# A helical minibinder against primosomal replication protein N

The target, primosomal replication protein N from Betaproteobacteria: MQNRLVLTVTVDREDALRYTPAGLPVVEMWLKHQSRQSAGGFERDVACDIQAVWVGEEAKKHAGKLAGRVMNVTGFLSQRSLRNPRLVLNIEYVEFVKG

The starting binder, 67 residues long: SMNMNYSPEAKSVMAQAISSAQQLKDRAKERGASEKEAQGYVAWGLEEVEEIKQEFEEMQREAAQQQ

Computed backbone of the complex, before any changes:
Amino acid sequence: MQNRLVLTVTVDREDALRYTPAGLPVVEMWLKHQSRQSAGGFERDVACDIQAVWVGEEAKKHAGKLAGRVMNVTGFLSQRSLRNPRLVLNIEYVEFVKG
Amino acid sequence: SMNMNYSPEAKSVMAQAISSAQQLKDRAKERGASEKEAQGYVAWGLEEVEEIKQEFEEMQREAAQQQ
Repeated sequence: MQNRLVLTVTVDREDALRYTPAGLPVVEMWLKHQSRQSAGGFERDVACDIQAVWVGEEAKKHAGKLAGRVMNVTGFLSQRSLRNPRLVLNIEYVEFVKG
Repeated sequence: SMNMNYSPEAKSVMAQAISSAQQLKDRAKERGASEKEAQGYVAWGLEEVEEIKQEFEEMQREAAQQQ
């Protein structure tokens, strides 16, 4: 089953580093995307915001340093909770874009 | 579950939580994560399921108060 999202984003807001009860580091963010896309001969400007979570030791290395950064993210979408059907991007991999 | 008859929707969200945690674990292990970190993902998935159960039970109590 496929659930893979690849997106270039700017980190709009980064929440403080937190830990699960089991000690897993968690960084929650709001990401912004803007691009021009072409499909079927039509071009359009697209923009979206998405909540994202990045977990693990790799995320901990970058905690507190993400706001304003541009990065290519790879991950998958899931629902936040039973009551909150908002989509969350679960980040599996980050590549920082060098300016 | 002997505690509650969970709706198909609640069961689906619980299954998603387990599946998501497993996927994060698998990708982290591909990148060299330790066994300790891998167990952290498993624990997190179970914690998410417990939170979903609590959400459902609260919703059922609220619905009962409406009647």

The binder laid two helices across the target. The first met the strand residues Phe76, Glu92 and Tyr93. The second ran from the target's Val55, Gly56 and Glu57 past its Thr20 and Leu24, and both helices met the loop carrying Leu82. All structures and binding outcomes here were computed, and none was measured.

## The Glu92 strand and the Leu82 loop

The first mutant changed the binder's arginine 27 to histidine and glycine 40 to tyrosine. Arg27 had formed a salt bridge with the target's Glu92, while Gly40 had grazed the target's Leu24. In the prediction, the pair seemed to hurt binding severely. The binder could no longer be placed reliably. A large ring might have crowded the space at position 40, but the two effects could not be separated.

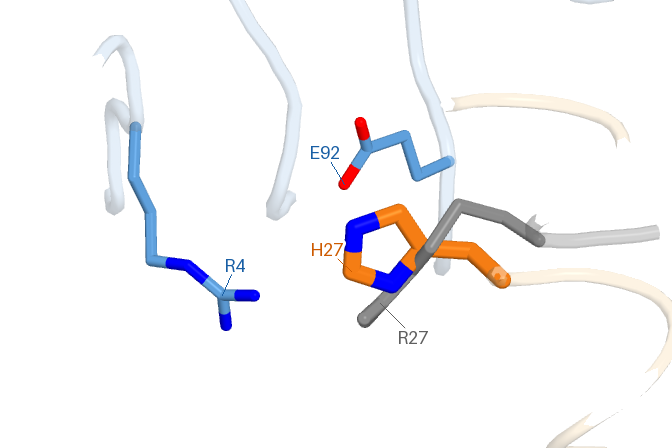
Arginine 27 to histidine near the target's Arg4 and Glu92, with the old side chain gray, the new one orange and target residues blue. Here and below, any dashes link polar atoms that lie close in one sampled model; the text goes by what most predictions agree on, which may be fewer bonds.

Next, the binder's arginine 31, which lay against the target's Tyr93, was changed to leucine. In silico, affinity fell far below that of the running best, still the starting design. No trustworthy pose emerged. A short, branched leucine perhaps lacked the reach and polar tip that suited arginine to this spot.

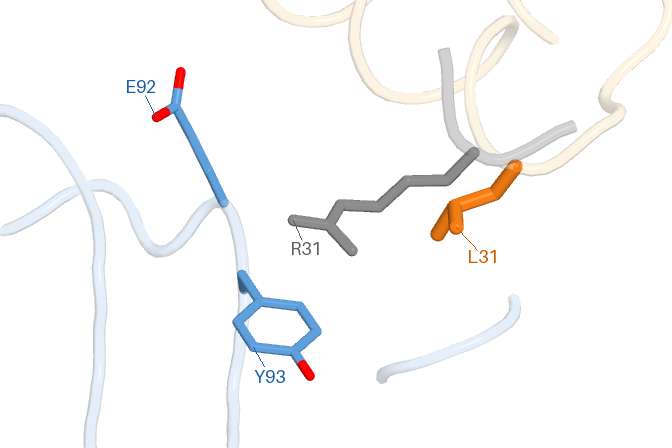
Arginine 31 to leucine, laid onto the earlier pose, with the target's Glu92 and Tyr93.

Alanine 10 to valine enlarged a binder residue that touched the target's Leu82. This mutant was predicted to bind about as tightly as the running best and was not kept. Val10 only brushed Leu82, and the binder's Glu9 and Phe56 lost touch with it, so the extra bulk apparently bought no better fit.

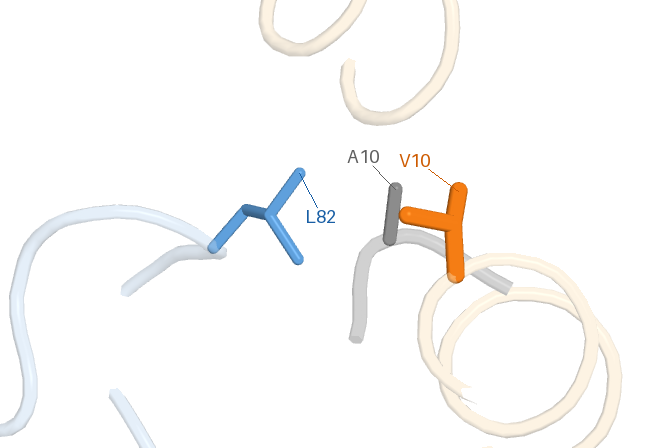
Alanine 10 to valine beside the target's Leu82.

Glutamate 9 to arginine was combined with arginine 27 to alanine. The binder's Glu9 had rested against the target's Leu82, and Arg27 had paired with the target's Glu92. With these changes, predicted binding improved, and the mutant became the running best. Arg9 stayed against Leu82 and hydrogen-bonded to its backbone and to the target's Gln79. Ala27 still touched Glu92, without a salt bridge. The new hydrogen bonds were a plausible source of the gain, although neither change was tested alone.

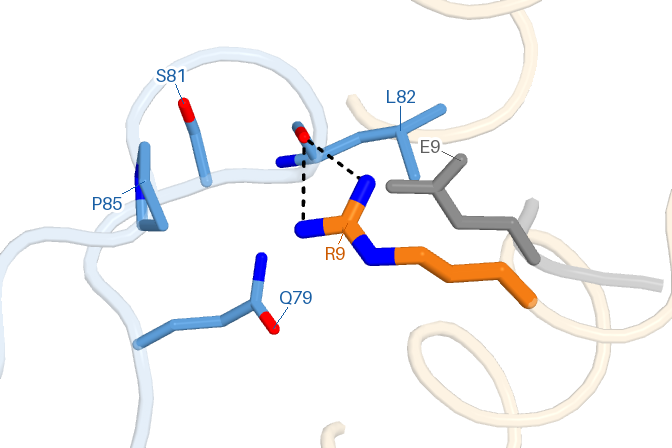
Glutamate 9 to arginine with the target's Gln79, Ser81, Leu82 and Pro85.

## Along the second helix

Glycine 40 to alanine added a methyl group where the binder had only skimmed the target's Leu24. The change seemed to hurt modelled binding badly. Ala40 made fuller contact with that leucine, while the binder's Glu37 parted from the target's Gly56. These small differences did not explain so large a decline.

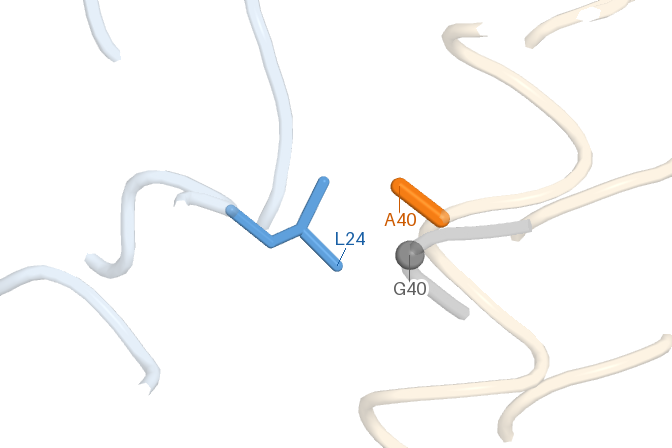
Glycine 40 to alanine beside the target's Leu24.

The binder's glutamate 55 was then shortened to aspartate. It had hydrogen-bonded to the target's Ser81 and to the backbone of Leu82 and Arg83. Computed affinity was on par with the running best, which stayed in place. Asp55 still lay against Leu82 and Arg83 but made none of those hydrogen bonds, suggesting that they contributed little on balance.

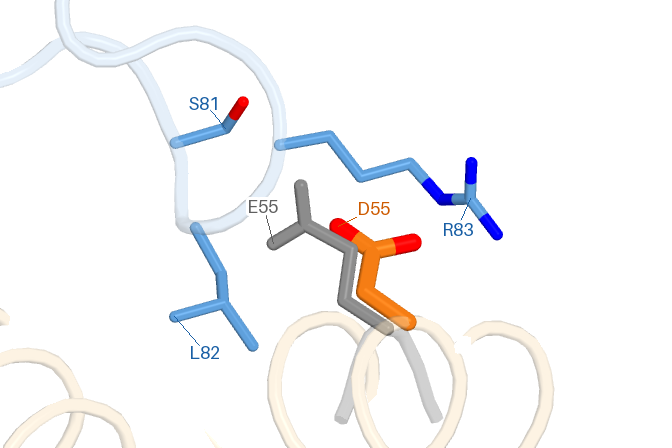
Glutamate 55 to aspartate at the target's Ser81, Leu82 and Arg83.

Valine 13 to phenylalanine came with glutamate 47 to isoleucine. The binder's Val13 had touched the target's Leu82, and Glu47 had met the target's Pro21 and hydrogen-bonded to the backbone of Ala22. This mutant was expected to bind far less tightly than the running best. The binder shifted, leaving Phe13 without a steady partner and Ile47 against the target's Glu28. The bond from Arg9 to the target's Gln79 and the contact of Ile52 with its Leu82 also disappeared. Added bulk, a lost polar anchor or both could have displaced the helices.

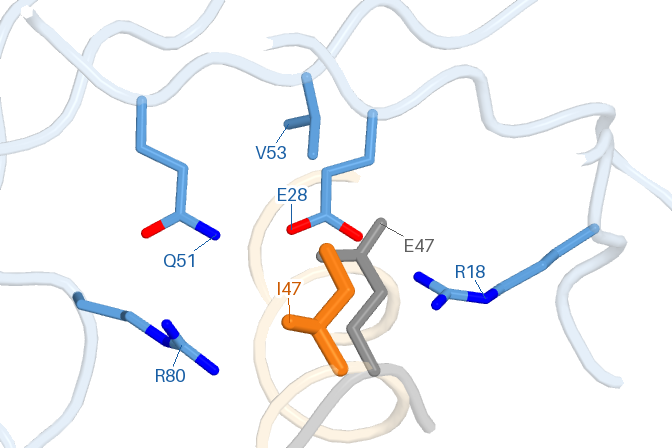
Glutamate 47 to isoleucine, with the old binder laid onto the new pose, near the target's Arg18, Glu28, Gln51, Val53 and Arg80.

Glutamate 37 to lysine reversed the charge of a binder residue that touched the target's Gly56 and Glu57 and hydrogen-bonded to the latter's backbone. Predicted binding was severely compromised. Lys37 still met Glu57, but the hydrogen bond was gone, and the binder's Val13 left the target's Leu82. Although a positive charge might look suited to a neighboring glutamate, the useful partner was probably a backbone NH, from which a carboxylate can accept a hydrogen bond and lysine cannot.

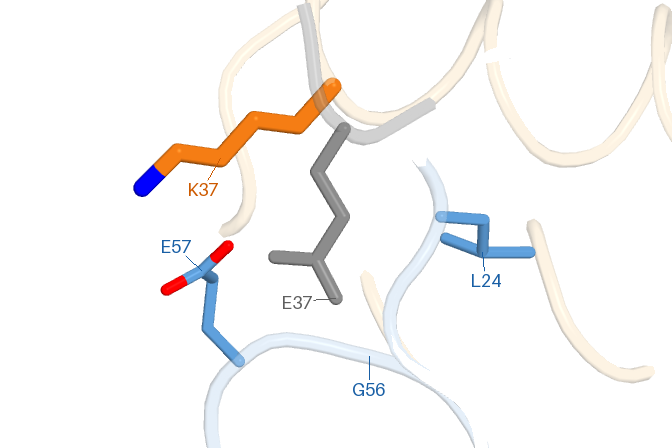
Glutamate 37 to lysine with the target's Leu24, Gly56 and Glu57.

## From Phe76 across to Glu57

The binder's glutamine 23, which lay against the target's Phe76 and hydrogen-bonded to its Glu92, was changed to arginine. In the model this seemed to help binding, and the mutant became the running best, retaining Arg9 and Ala27. Arg23 kept the Phe76 contact, formed a salt bridge with Glu92 and reached the backbone of the target's Asn3 with a hydrogen bond. It probably gained by combining length with charge, giving Glu92 the positive partner it had lacked since Arg27 was removed.

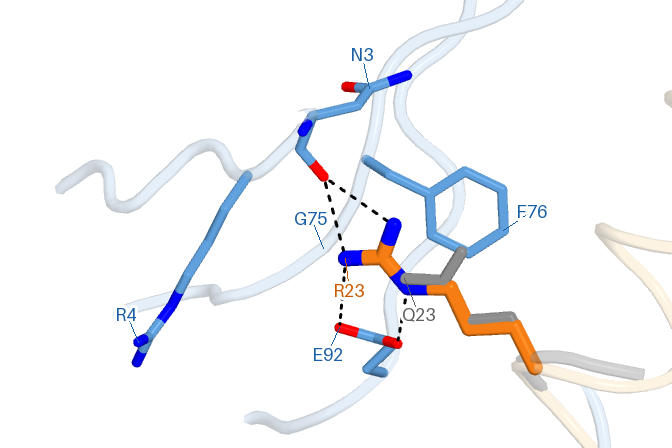
Glutamine 23 to arginine among the target's Asn3, Arg4, Gly75, Phe76 and Glu92.

Glutamate 37 to asparagine put a neutral amide in place of the binder carboxylate that met the target's Glu57 backbone. In silico, affinity dropped far below the running best. No dependable pose was found. Asparagine can accept hydrogen bonds, but it was perhaps too short, or too weak an acceptor, to stand in.

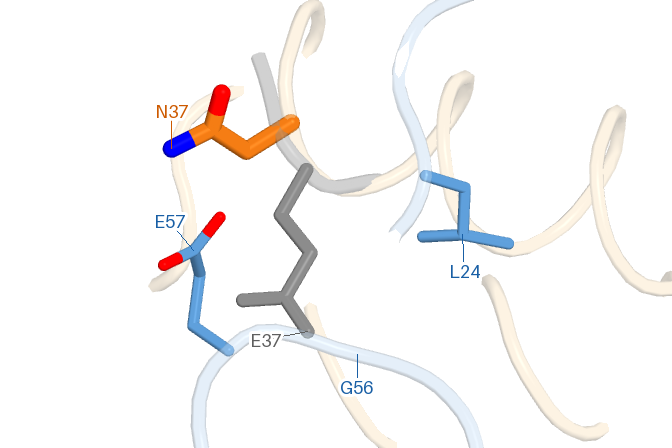
Glutamate 37 to asparagine, laid onto the earlier pose, with the target's Leu24, Gly56 and Glu57.

Serine 20 to alanine was paired with tryptophan 44 to phenylalanine. The binder's Ser20 had touched the target's Phe76, and Trp44 had covered the target's Thr20, Leu24 and Val55. The mutant was predicted to bind about as tightly as the running best and was set aside. Ala20 still met Phe76, and Phe44 kept Thr20 and Leu24 but no longer reached Val55. The binder's Leu24 and Glu37 lost contact with the target's Glu92 and Gly56, respectively. Unless the changes offset each other, neither the hydroxyl nor the larger ring was essential.

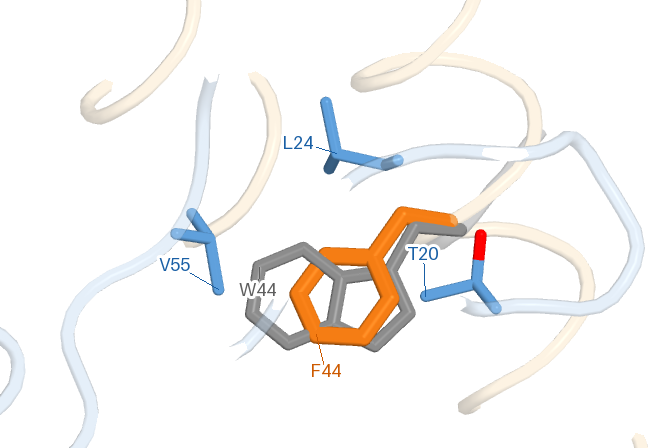
Tryptophan 44 to phenylalanine over the target's Thr20, Leu24 and Val55.

Glycine 40 to alanine was tried again, now with Arg23 present, at the binder's glancing contact with the target's Leu24. This time predicted binding was essentially untouched, and the running best stood. As before, Ala40 settled against that leucine and Glu37 left the target's Gly56. Arg23 might have made the interface more forgiving, but the contacts did not account for the different outcomes.

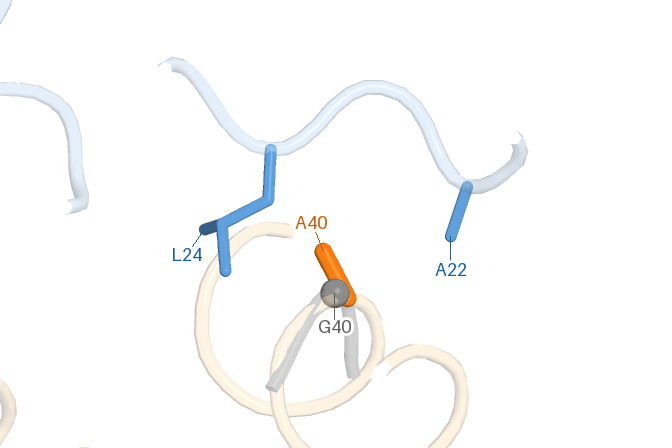
Glycine 40 to alanine near the target's Ala22 and Leu24.

## The flanking loops and the hydrophobic center

Another mutant joined glutamate 37 to arginine with glutamate 55 to aspartate. These binder glutamates had hydrogen-bonded to the target's Glu57 backbone and to its Ser81 to Arg83 loop, respectively. The pair seemed to hurt predicted binding and was dropped. Arg37 touched Glu57 and Asp55 touched Leu82, both without hydrogen bonds. Since Asp55 alone had been tolerated in an earlier design, position 37 was the likelier cause.

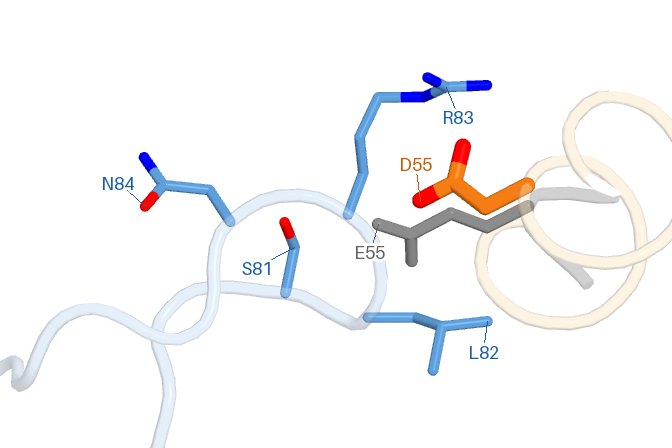
Glutamate 55 to aspartate beside the target's Ser81, Leu82, Arg83 and Asn84.

Alanine 38 to leucine altered a binder position with no lasting contact to the target. Computed affinity matched the running best, and the change was not carried forward. Leu38 found no partner either, so its added hydrophobic surface presumably went unused.

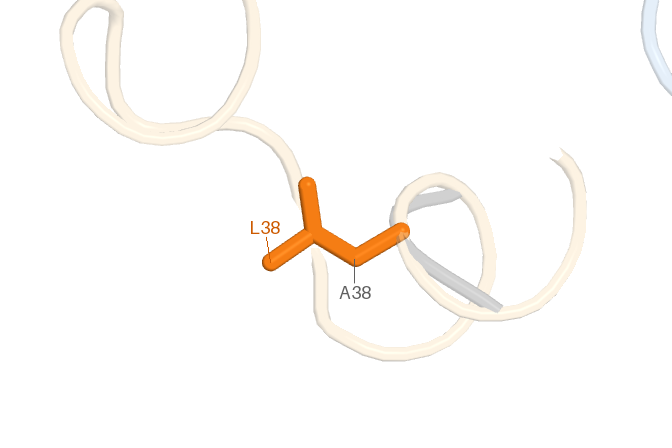
Alanine 38 to leucine, with no target residue close enough to be drawn.

The binder's leucine 24, nestled against the target's Phe76 and Glu92, was changed to phenylalanine. This mutant was expected to bind much less tightly than the running best. Phe24 met the target's Phe76 and Asn90, but the binder's Arg23, Arg31 and Glu37 lost their close contacts with Glu92, Tyr93 and Gly56, respectively. The ring was probably too bulky to let its neighbors seat properly.

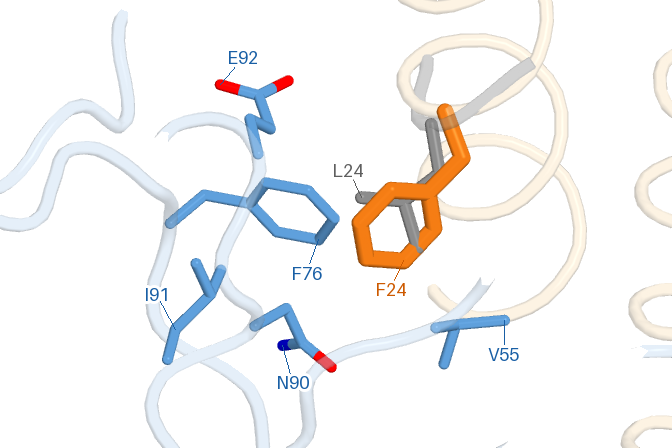
Leucine 24 to phenylalanine among the target's Val55, Phe76, Asn90, Ile91 and Glu92.

Arginine 23 to glycine was made together with glutamate 55 to tyrosine. The binder's Arg23 had engaged the target's Asn3, Phe76 and Glu92, and Glu55 had hydrogen-bonded to the target's Ser81 to Arg83 loop. Modelled binding was heavily compromised. The binder had no convincing placement. Glycine removed the salt bridge and tends to weaken helices, while tyrosine could have crowded the loop, so neither could be singled out.

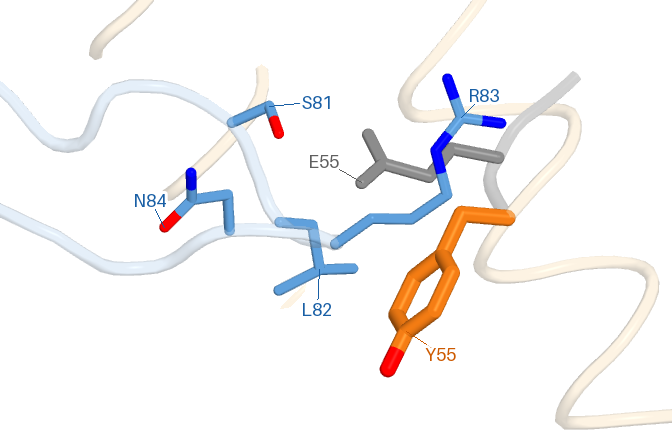
Glutamate 55 to tyrosine at the target's Ser81, Leu82, Arg83 and Asn84.

Glutamate 37 to glycine removed the binder side chain that met the target's Gly56 and Glu57. The change seemed to hurt computed binding and was not kept. Gly37 held no steady contact, and the binder's Tyr41 lost its hydrogen bond to the target's Val55 backbone. Like the other replacements here, it suggested that the carboxylate helped to anchor this end of the helix.

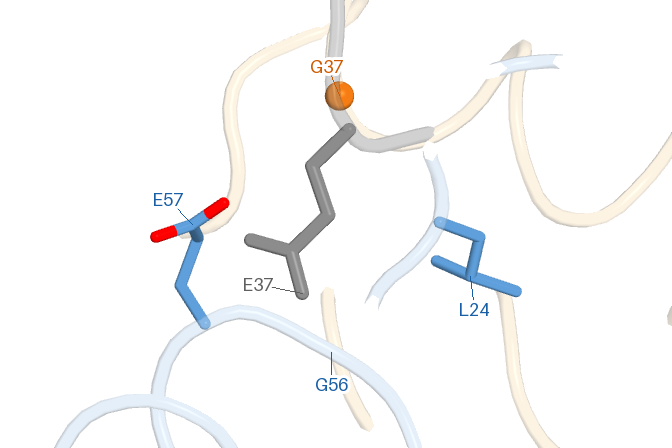
Glutamate 37 to glycine with the target's Leu24, Gly56 and Glu57.

The binder's tyrosine 41 was changed to glutamine. It had lain over the target's Leu24 and Val55 and hydrogen-bonded to the Val55 backbone. In silico, affinity declined relative to the running best. Gln41 kept only the leucine contact, and the binder's own Leu24 parted from the target's Glu92. Tyrosine probably suited this site because its ring covered hydrophobic surface while positioning a hydroxyl at the backbone.

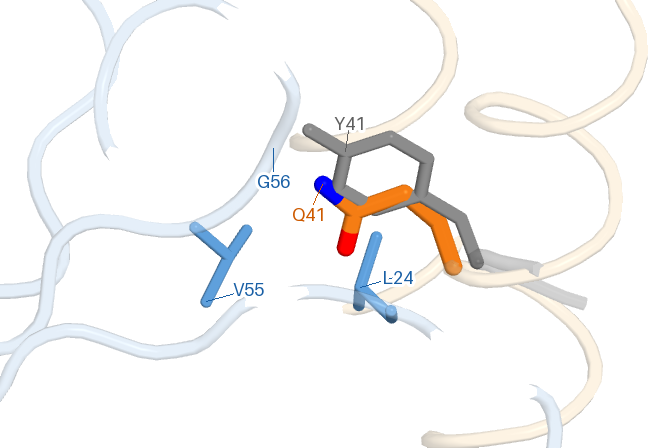
Tyrosine 41 to glutamine with the target's Leu24, Val55 and Gly56.

## The assembled interface

The best design overall carried glutamate 9 to arginine, glutamine 23 to arginine and arginine 27 to alanine. It was predicted to bind far better than the start, with a confidently modelled interface. In that model Arg9 retained its bond to the target's Leu82 backbone, though not to Gln79, and Arg31 hydrogen-bonded to the target's Glu92 backbone.

Its sequence was: SMNMNYSPRAKSVMAQAISSAQRLKDAAKERGASEKEAQGYVAWGLEEVEEIKQEFEEMQREAAQQQ

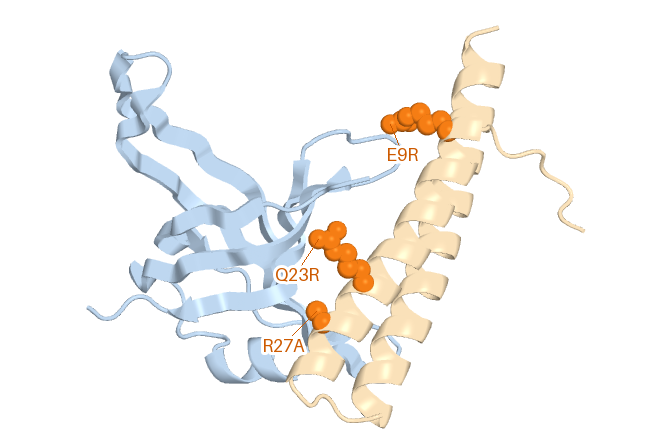
The final complex, with the target pale blue, the binder pale orange and the side chains that differ from the start as orange spheres.

On the binder's first helix, the predictions favored arginine at 23 for the target's Glu92 and Asn3, leucine at 24 against its Phe76, and arginine at 31 beside its Tyr93. Arg9 and Ala27 were favored as a pair. On the second helix, they favored glutamate at 37 and tyrosine at 41, both bonding to target backbone, with an aromatic residue at 44 over the target's Thr20 and Leu24. The target's Leu82 sat among the binder's hydrophobic Ala10, Val13, Ile52, Phe56 and Met59, and either acidic residue served at nearby position 55.

The predictions argued against replacing the binder's Glu37, even with a charge complementary to the target's Glu57, and against phenylalanine at 24, leucine at 31 or glutamine at 41. Changing Val13 and Glu47 together was also disfavored. Extra bulk at 10 or 38 brought nothing, and glycine remained the safer choice at 40.